The starting design was a 63-residue minibinder that laid two helices and a C-terminal loop against the ribonuclease P protein component of Sodaliphilus pleomorphus. All structures and binding effects described here were computed predictions and may be mistaken.

Target: MENNRLYKREKLCSRTAIARTFDCGHSLMAYPLRAVYHMGPSRPEAPARFMITIPKKKIHTAVQRVALRRRTREAYRLNRQLLLPALEAAGRSLDVAFIYLAKDEVAPYAVIEEKMRDILTRIAQATHD

Starting design: SEEEIKEYKDRLLDELEDEIDELEEEIEEGGSEELEEELDRAVRAYLKVRFLMGEDYEDLFEV

The predicted pose of the binder on its target:
Amino acid sequence: MENNRLYKREKLCSRTAIARTFDCGHSLMAYPLRAVYHMGPSRPEAPARFMITIPKKKIHTAVQRVALRRRTREAYRLNRQLLLPALEAAGRSLDVAFIYLAKDEVAPYAVIEEKMRDILTRIAQATHD
Amino acid sequence: SEEEIKEYKDRLLDELEDEIDELEEEIEEGGSEELEEELDRAVRAYLKVRFLMGEDYEDLFEV
Repeated sequence: MENNRLYKREKLCSRTAIARTFDCGHSLMAYPLRAVYHMGPSRPEAPARFMITIPKKKIHTAVQRVALRRRTREAYRLNRQLLLPALEAAGRSLDVAFIYLAKDEVAPYAVIEEKMRDILTRIAQATHD
Repeated sequence: SEEEIKEYKDRLLDELEDEIDELEEEIEEGGSEELEEELDRAVRAYLKVRFLMGEDYEDLFEV
């Protein structure tokens, strides 16, 4: 059984890293998710860092936003193995922001997981360069 | 003041979210590469305001 724990060091929270990701990163869409990501040099202690946001005008209640954030985080946690070996093989690291953009629609976990897997696979393919 | 920055930030976020909604509607009615680029810029602007403006952002996993 592999270790799927998310550690604090995997949290994208450095202002410099966040600014670089938003200014210079690439964008992927897999509705209802959009991802903005930036690849950098190898970072063995934290090969990937992530953040998640659900805009208030998309989902008005805090309860629903918390649920969607939890679903998105869980989908990432359980599926990041689609990405991490490719980062290691390429000697690269990743900073990624996931944004939920479905207005007034609370997507079920299965949908979020399907789209998370799509995003992670496409990012992994981009590391082959 | 901190309160003035927060109010300004909230207004900017509101405007950016409205812009994002409008662009998404236009793209659904008939998209183009130009509209997709506008949406991408609006989303990045939203992210910069949301997470980089001001001093009172909290846990990035809790937004």

The binder's first helix offered D14, D18, D21 and E24 to the target's K57, K58 and K103. Its second helix crossed the target's strands, with L47 and F51 meeting the target's F22. Its loop trailed past the target's K11 and R69. Each mutant was made from, and compared with, the best design so far, called the reference.

The first mutant combined R to L at position 44, F to V at 51 and V to R at 63, and the model indicated severely impaired binding. It could not be placed reliably. In the second helix, R44 had hydrogen-bonded to the backbone of the target's F22 and G25, which leucine's side chain cannot do. Valine may also have underfilled the space F51 occupied against the target's F22, M51 and T53.

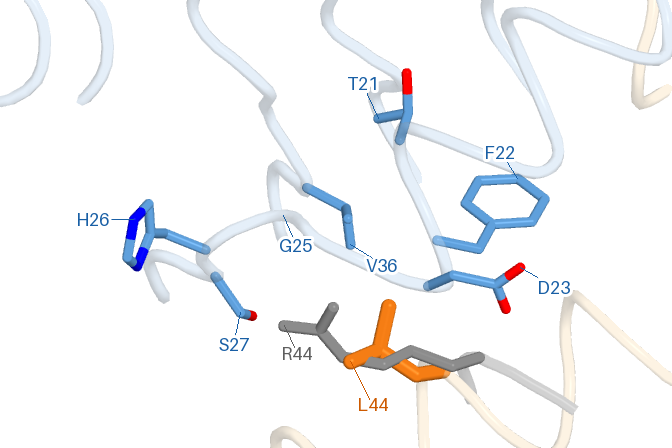
R to L at 44 near the target's F22 and G25, with the old side chain gray, the new orange and target residues blue. The close-ups each come from a single predicted structure, whose polar contacts are dashed; the text goes by what most predictions agree on, which may be fewer bonds.

Replacing E with L at position 17 and L with F at 52 was likely detrimental to binding. E17 had hydrogen-bonded to the target's K57 backbone, while L52 nestled against its R15, I18 and A19. A rigid ring might have crowded that helical surface, but the pose was too uncertain to tell.

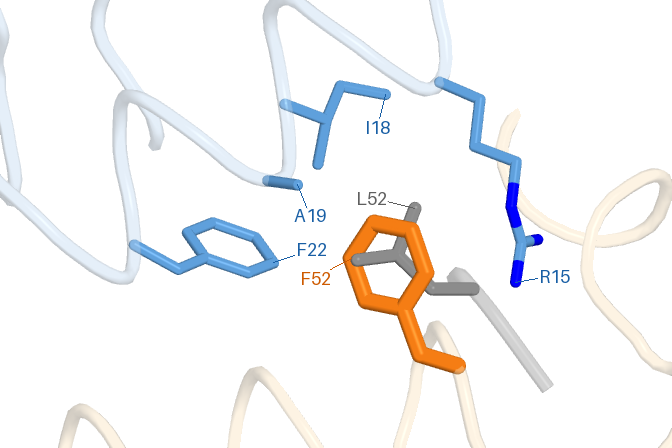
L to F at 52 beside the target's R15, I18 and A19.

With Y to F at position 57 and L to P at 60, the binder was predicted to bind less well. Y57 had only grazed the target's C13, whereas L60 had rested against its K11 and M51. Proline may have constrained the loop, although no dependable pose emerged.

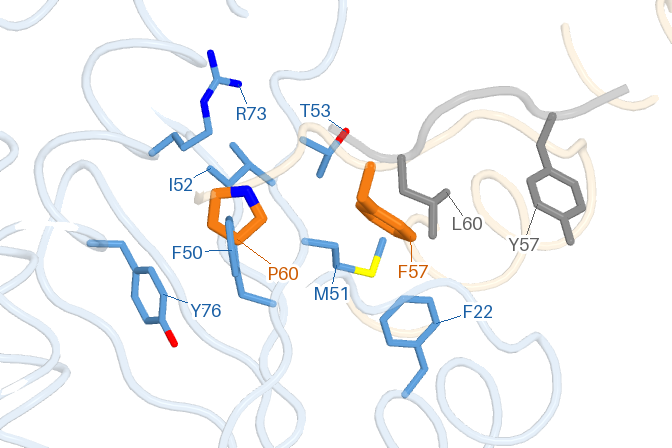
L to P at 60 and Y to F at 57, overlaid on the earlier pose near the target's F50 and M51.

For D to L at position 18, L to E at 47 and F to W at 61, the model returned impaired binding and an unresolved pose. The replacements removed the charge paired with the target's K57, put a carboxylate where leucine had met its hydrophobic F22 and I99, and enlarged the ring beside its K11 and F50.

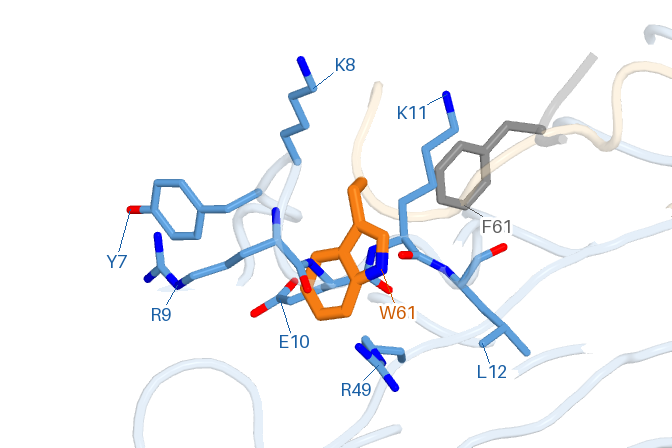
F to W at 61, overlaid on the earlier pose near the target's K8 and K11.

E to G at position 17 with F to V at 61 was probably unfavorable for binding. Both smaller residues kept only marginal contact, and D14 lost its packing against the target's K57. New bonds from Y57 and D59 to the target's R15 and R69 apparently did not compensate.

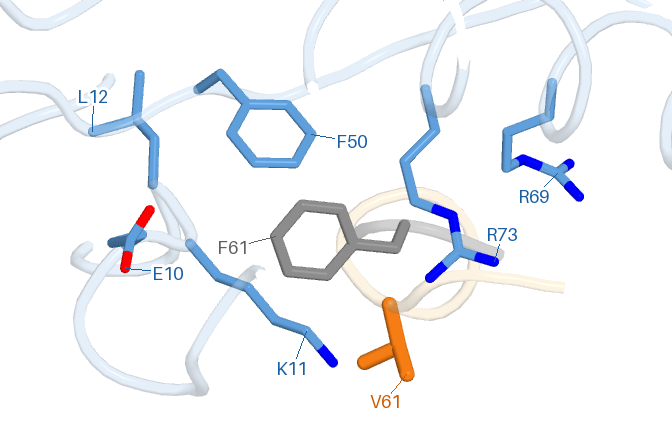
F to V at 61 near the target's K11, F50 and R69.

The mutant with D to Q at position 14, Y to H at 57 and F to M at 61 was expected to bind more weakly. Glutamine could not reproduce the D14 salt bridge to the target's K57, but without a trustworthy pose its share could not be separated from that of the loop replacements.

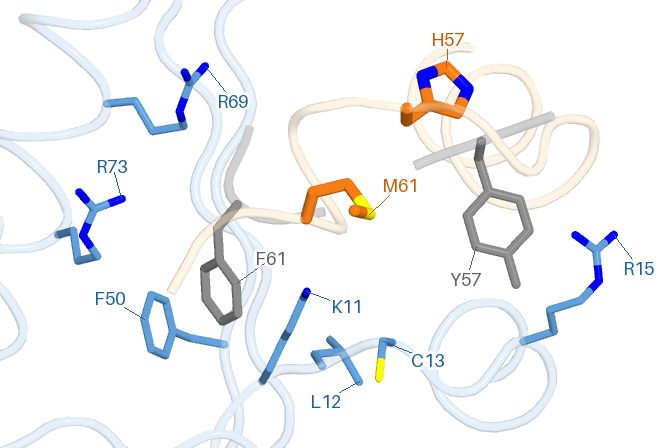
F to M at 61 and Y to H at 57, overlaid on the earlier pose near the target's K11 and C13.

Modelling E to D at position 17, D to N at 18 and F to K at 61 gave impaired binding. The shorter D17 still touched the target's K57 but missed its backbone, and neutral N18 lost the salt bridge. K61 found no lasting partner, perhaps because its surroundings were already positive.

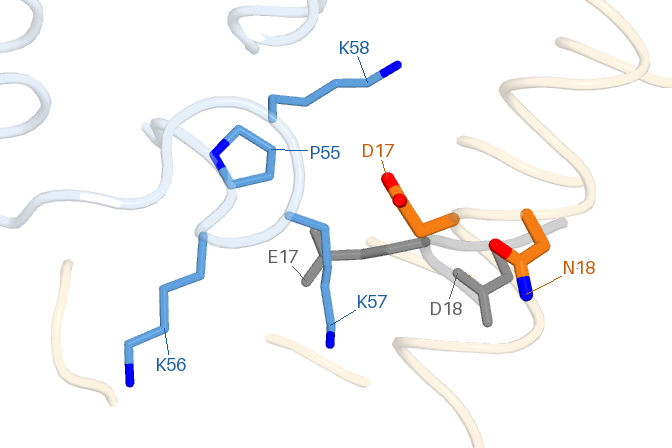
E to D at 17 and D to N at 18 beside the target's P55 and K57.

L to F at position 39 with F to S at 61 was likely beneficial for binding, and this mutant became the reference. In the second helix, L39 had touched only the target's R34, while the broader ring also reached M29. S61 gave up the old contacts with the target's K11 and F50, suggesting that they were dispensable.

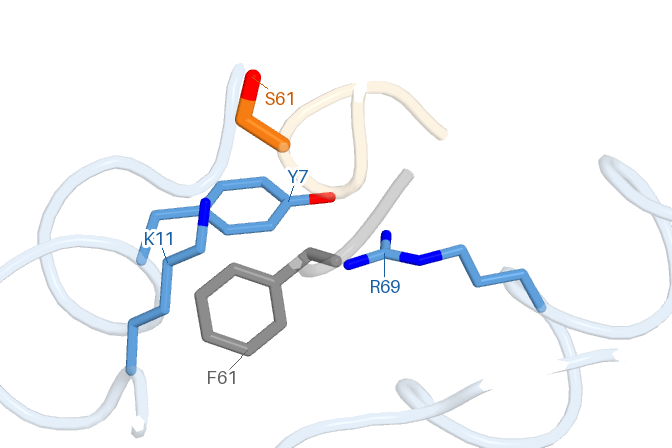
F to S at 61 near the target's K11 and R69, with the old binder overlaid on the new pose.

With F to Y at position 39, L to F at 47 and E to N at 62, predicted binding fell sharply. No pose was convincing. A ring at 47 may have fitted poorly between the target's F22 and I99, or the added hydroxyl at 39 beside its M29. E62 had had little contact to lose.

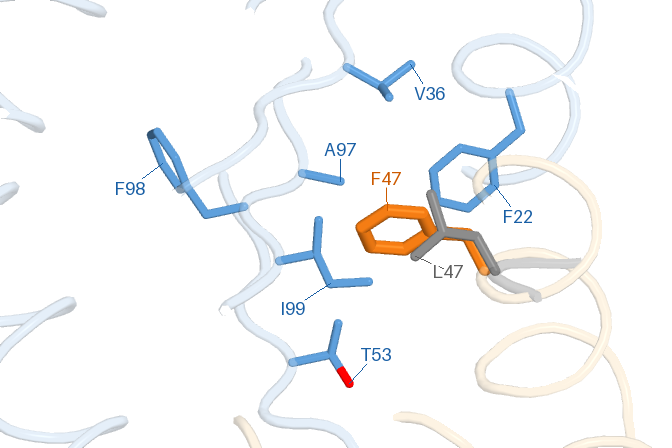
L to F at 47 among the target's F22, V36 and I99.

The model reported essentially unaltered binding for L to M at position 47 with G to P at 54, and the reference stood. Methionine kept the target's F22 and I99 and added T53. However, P54 lost a faint contact with the target's R15, and F51 slipped off F22, so gains and losses may have cancelled.

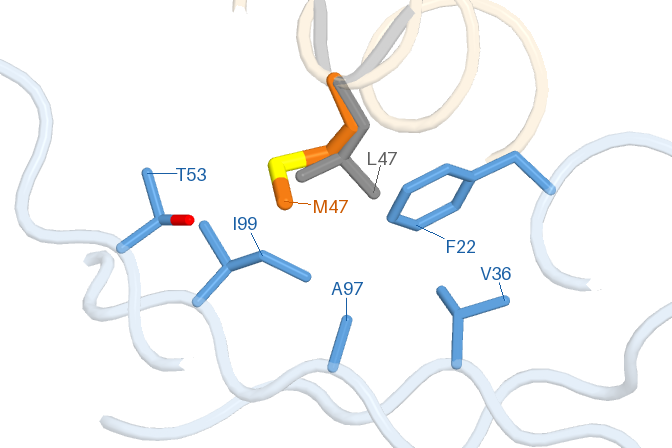
L to M at 47 near the target's F22, T53 and I99.

E to Y at position 24 with R to Q at 44 was likely very harmful to binding, and left the placement in doubt. Tyrosine removed the charge paired with the target's K58. Glutamine, shorter than arginine, may have been unable to bridge the target's F22 and G25 backbone and S27.

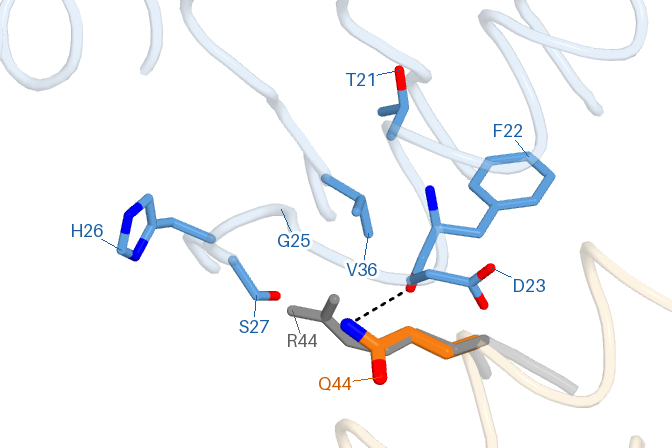
R to Q at 44 near the target's F22, G25 and S27.

The mutant bearing E to D at position 17 and D to Y at 21 was predicted to bind far more weakly. D21 had formed salt bridges with the target's K58 and K103, which tyrosine could not supply. With 17 also shortened and no credible pose, that explanation remained tentative.

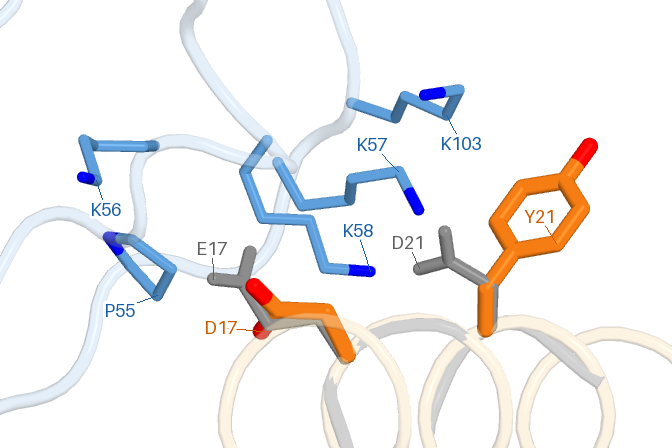
E to D at 17 and D to Y at 21 near the target's K57, K58 and K103.

For L to M at position 47 with L to D at 60, the model showed improved binding, making this the reference. Flexible methionine again extended to the target's T53, while R44 gained contact with its F22, and F51 shifted from F22 to I18. D60, like the leucine before it, only skimmed the target, but its charge may have suited the nearby R69.

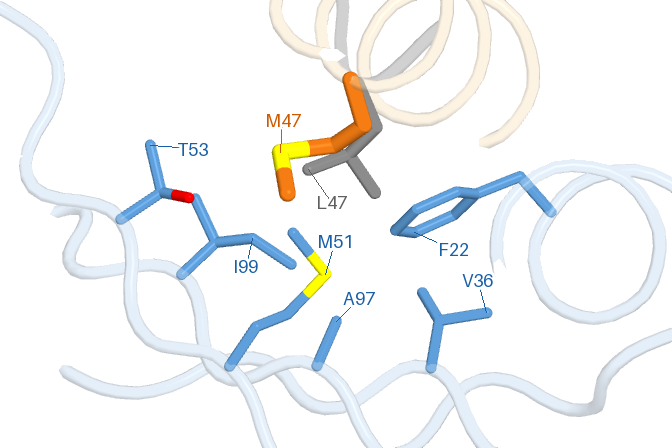
L to M at 47 among the target's F22, V36, T53 and I99.

E to W at position 17, F to Y at 39 and D to Y at 59 were together likely to be strongly detrimental to binding. W17 lay against the target's K57 and K58, but its backbone hydrogen bonds were gone, as were the salt bridges of D18 and D21, possibly displaced by its bulk. Y39 lost the target's M29 and L101, and Y59 traded a salt bridge with K11 for contact with M51.

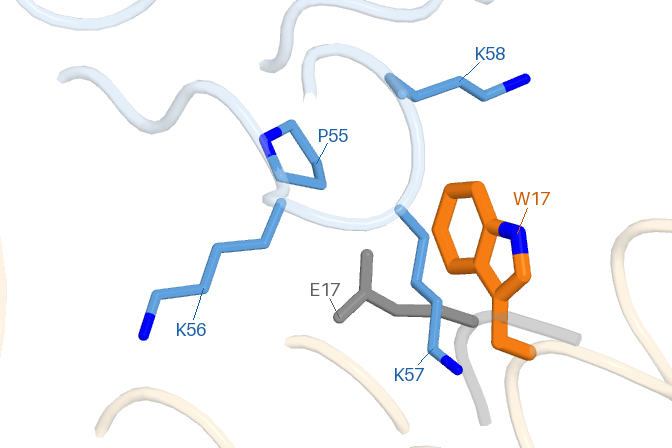
E to W at 17 beside the target's K57 and K58.

With Y to L at position 8, D to R at 10 and Y to G at 57, expected binding stayed about the same, and the reference was kept. None of these positions, two in the first helix and one in the loop, engaged the target steadily before or after.

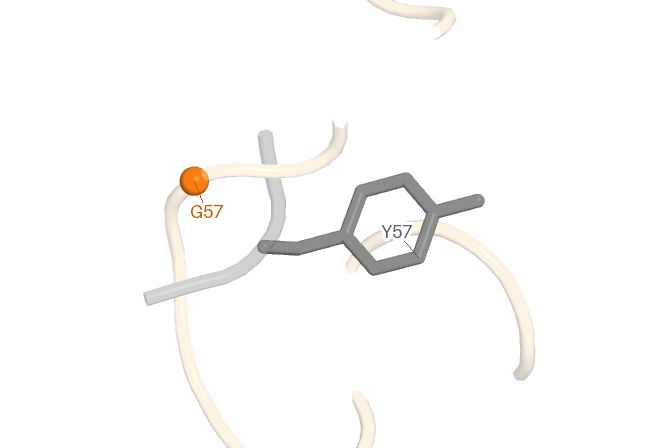
Y to G at 57, with no target residue close enough to be drawn.

Reverting F to L at position 39 and M to L at 47 impaired binding in the model. L39 scarcely reached the target's R34 and lost M29 and L101, while L47 lost T53. This supported the value of the original pair of replacements without apportioning it.

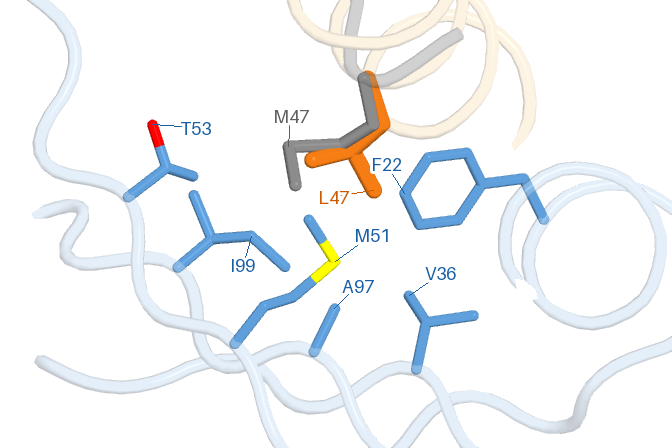
M to L at 47 near the target's F22, T53 and I99.

E to V at position 17, Y to G at 57 and S to V at 61 were likely favorable for binding, and were retained. V17 exchanged hydrogen bonds to the target's K56 and K57 backbone for nonpolar contact with K57 and K58, plausibly along their hydrocarbon stems. G57 made no steady contact, and V61 merely brushed the target's K8. The D14 salt bridge was lost, but R44 and M47 reached the target's V36, and Y46 its I99. No single replacement could be credited.

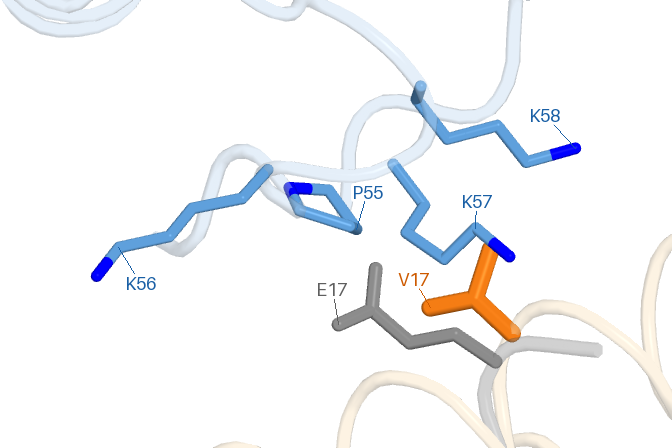
E to V at 17 beside the target's K57 and K58.

This mutant was the best overall, with a confidently modelled interface and far better predicted binding than the start. It carried V17, F39, M47, G57, D60 and V61.

Final design: SEEEIKEYKDRLLDELVDEIDELEEEIEEGGSEELEEEFDRAVRAYMKVRFLMGEDGEDDVEV

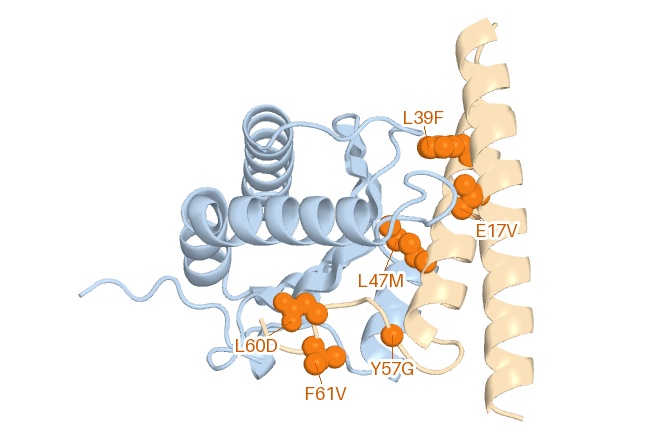
The final complex, with the target pale blue, the binder pale orange and side chains differing from the start as orange spheres.

The predictions favored a hydrophobic center on the second helix: M47, F51 and L52 over the target's I18, F22, V36 and I99, with phenylalanine at 39 against its M29 and R34. Polar anchors flanked it, with the binder's D40 pairing with R34, K48 with D23, and R44 bonding to the F22 and G25 backbone. The target's K57, K58 and K103 called for acids at 18, 21 and 24, alongside which a compact valine fitted at 17. The loop needed no large hydrophobic residue at 57, 60 or 61. Though tested only in combination, the changes the predictions disfavored included removing those first-helix acids, replacing R44, and placing tryptophan at 17, tyrosine at 39, or a charge or ring at 47.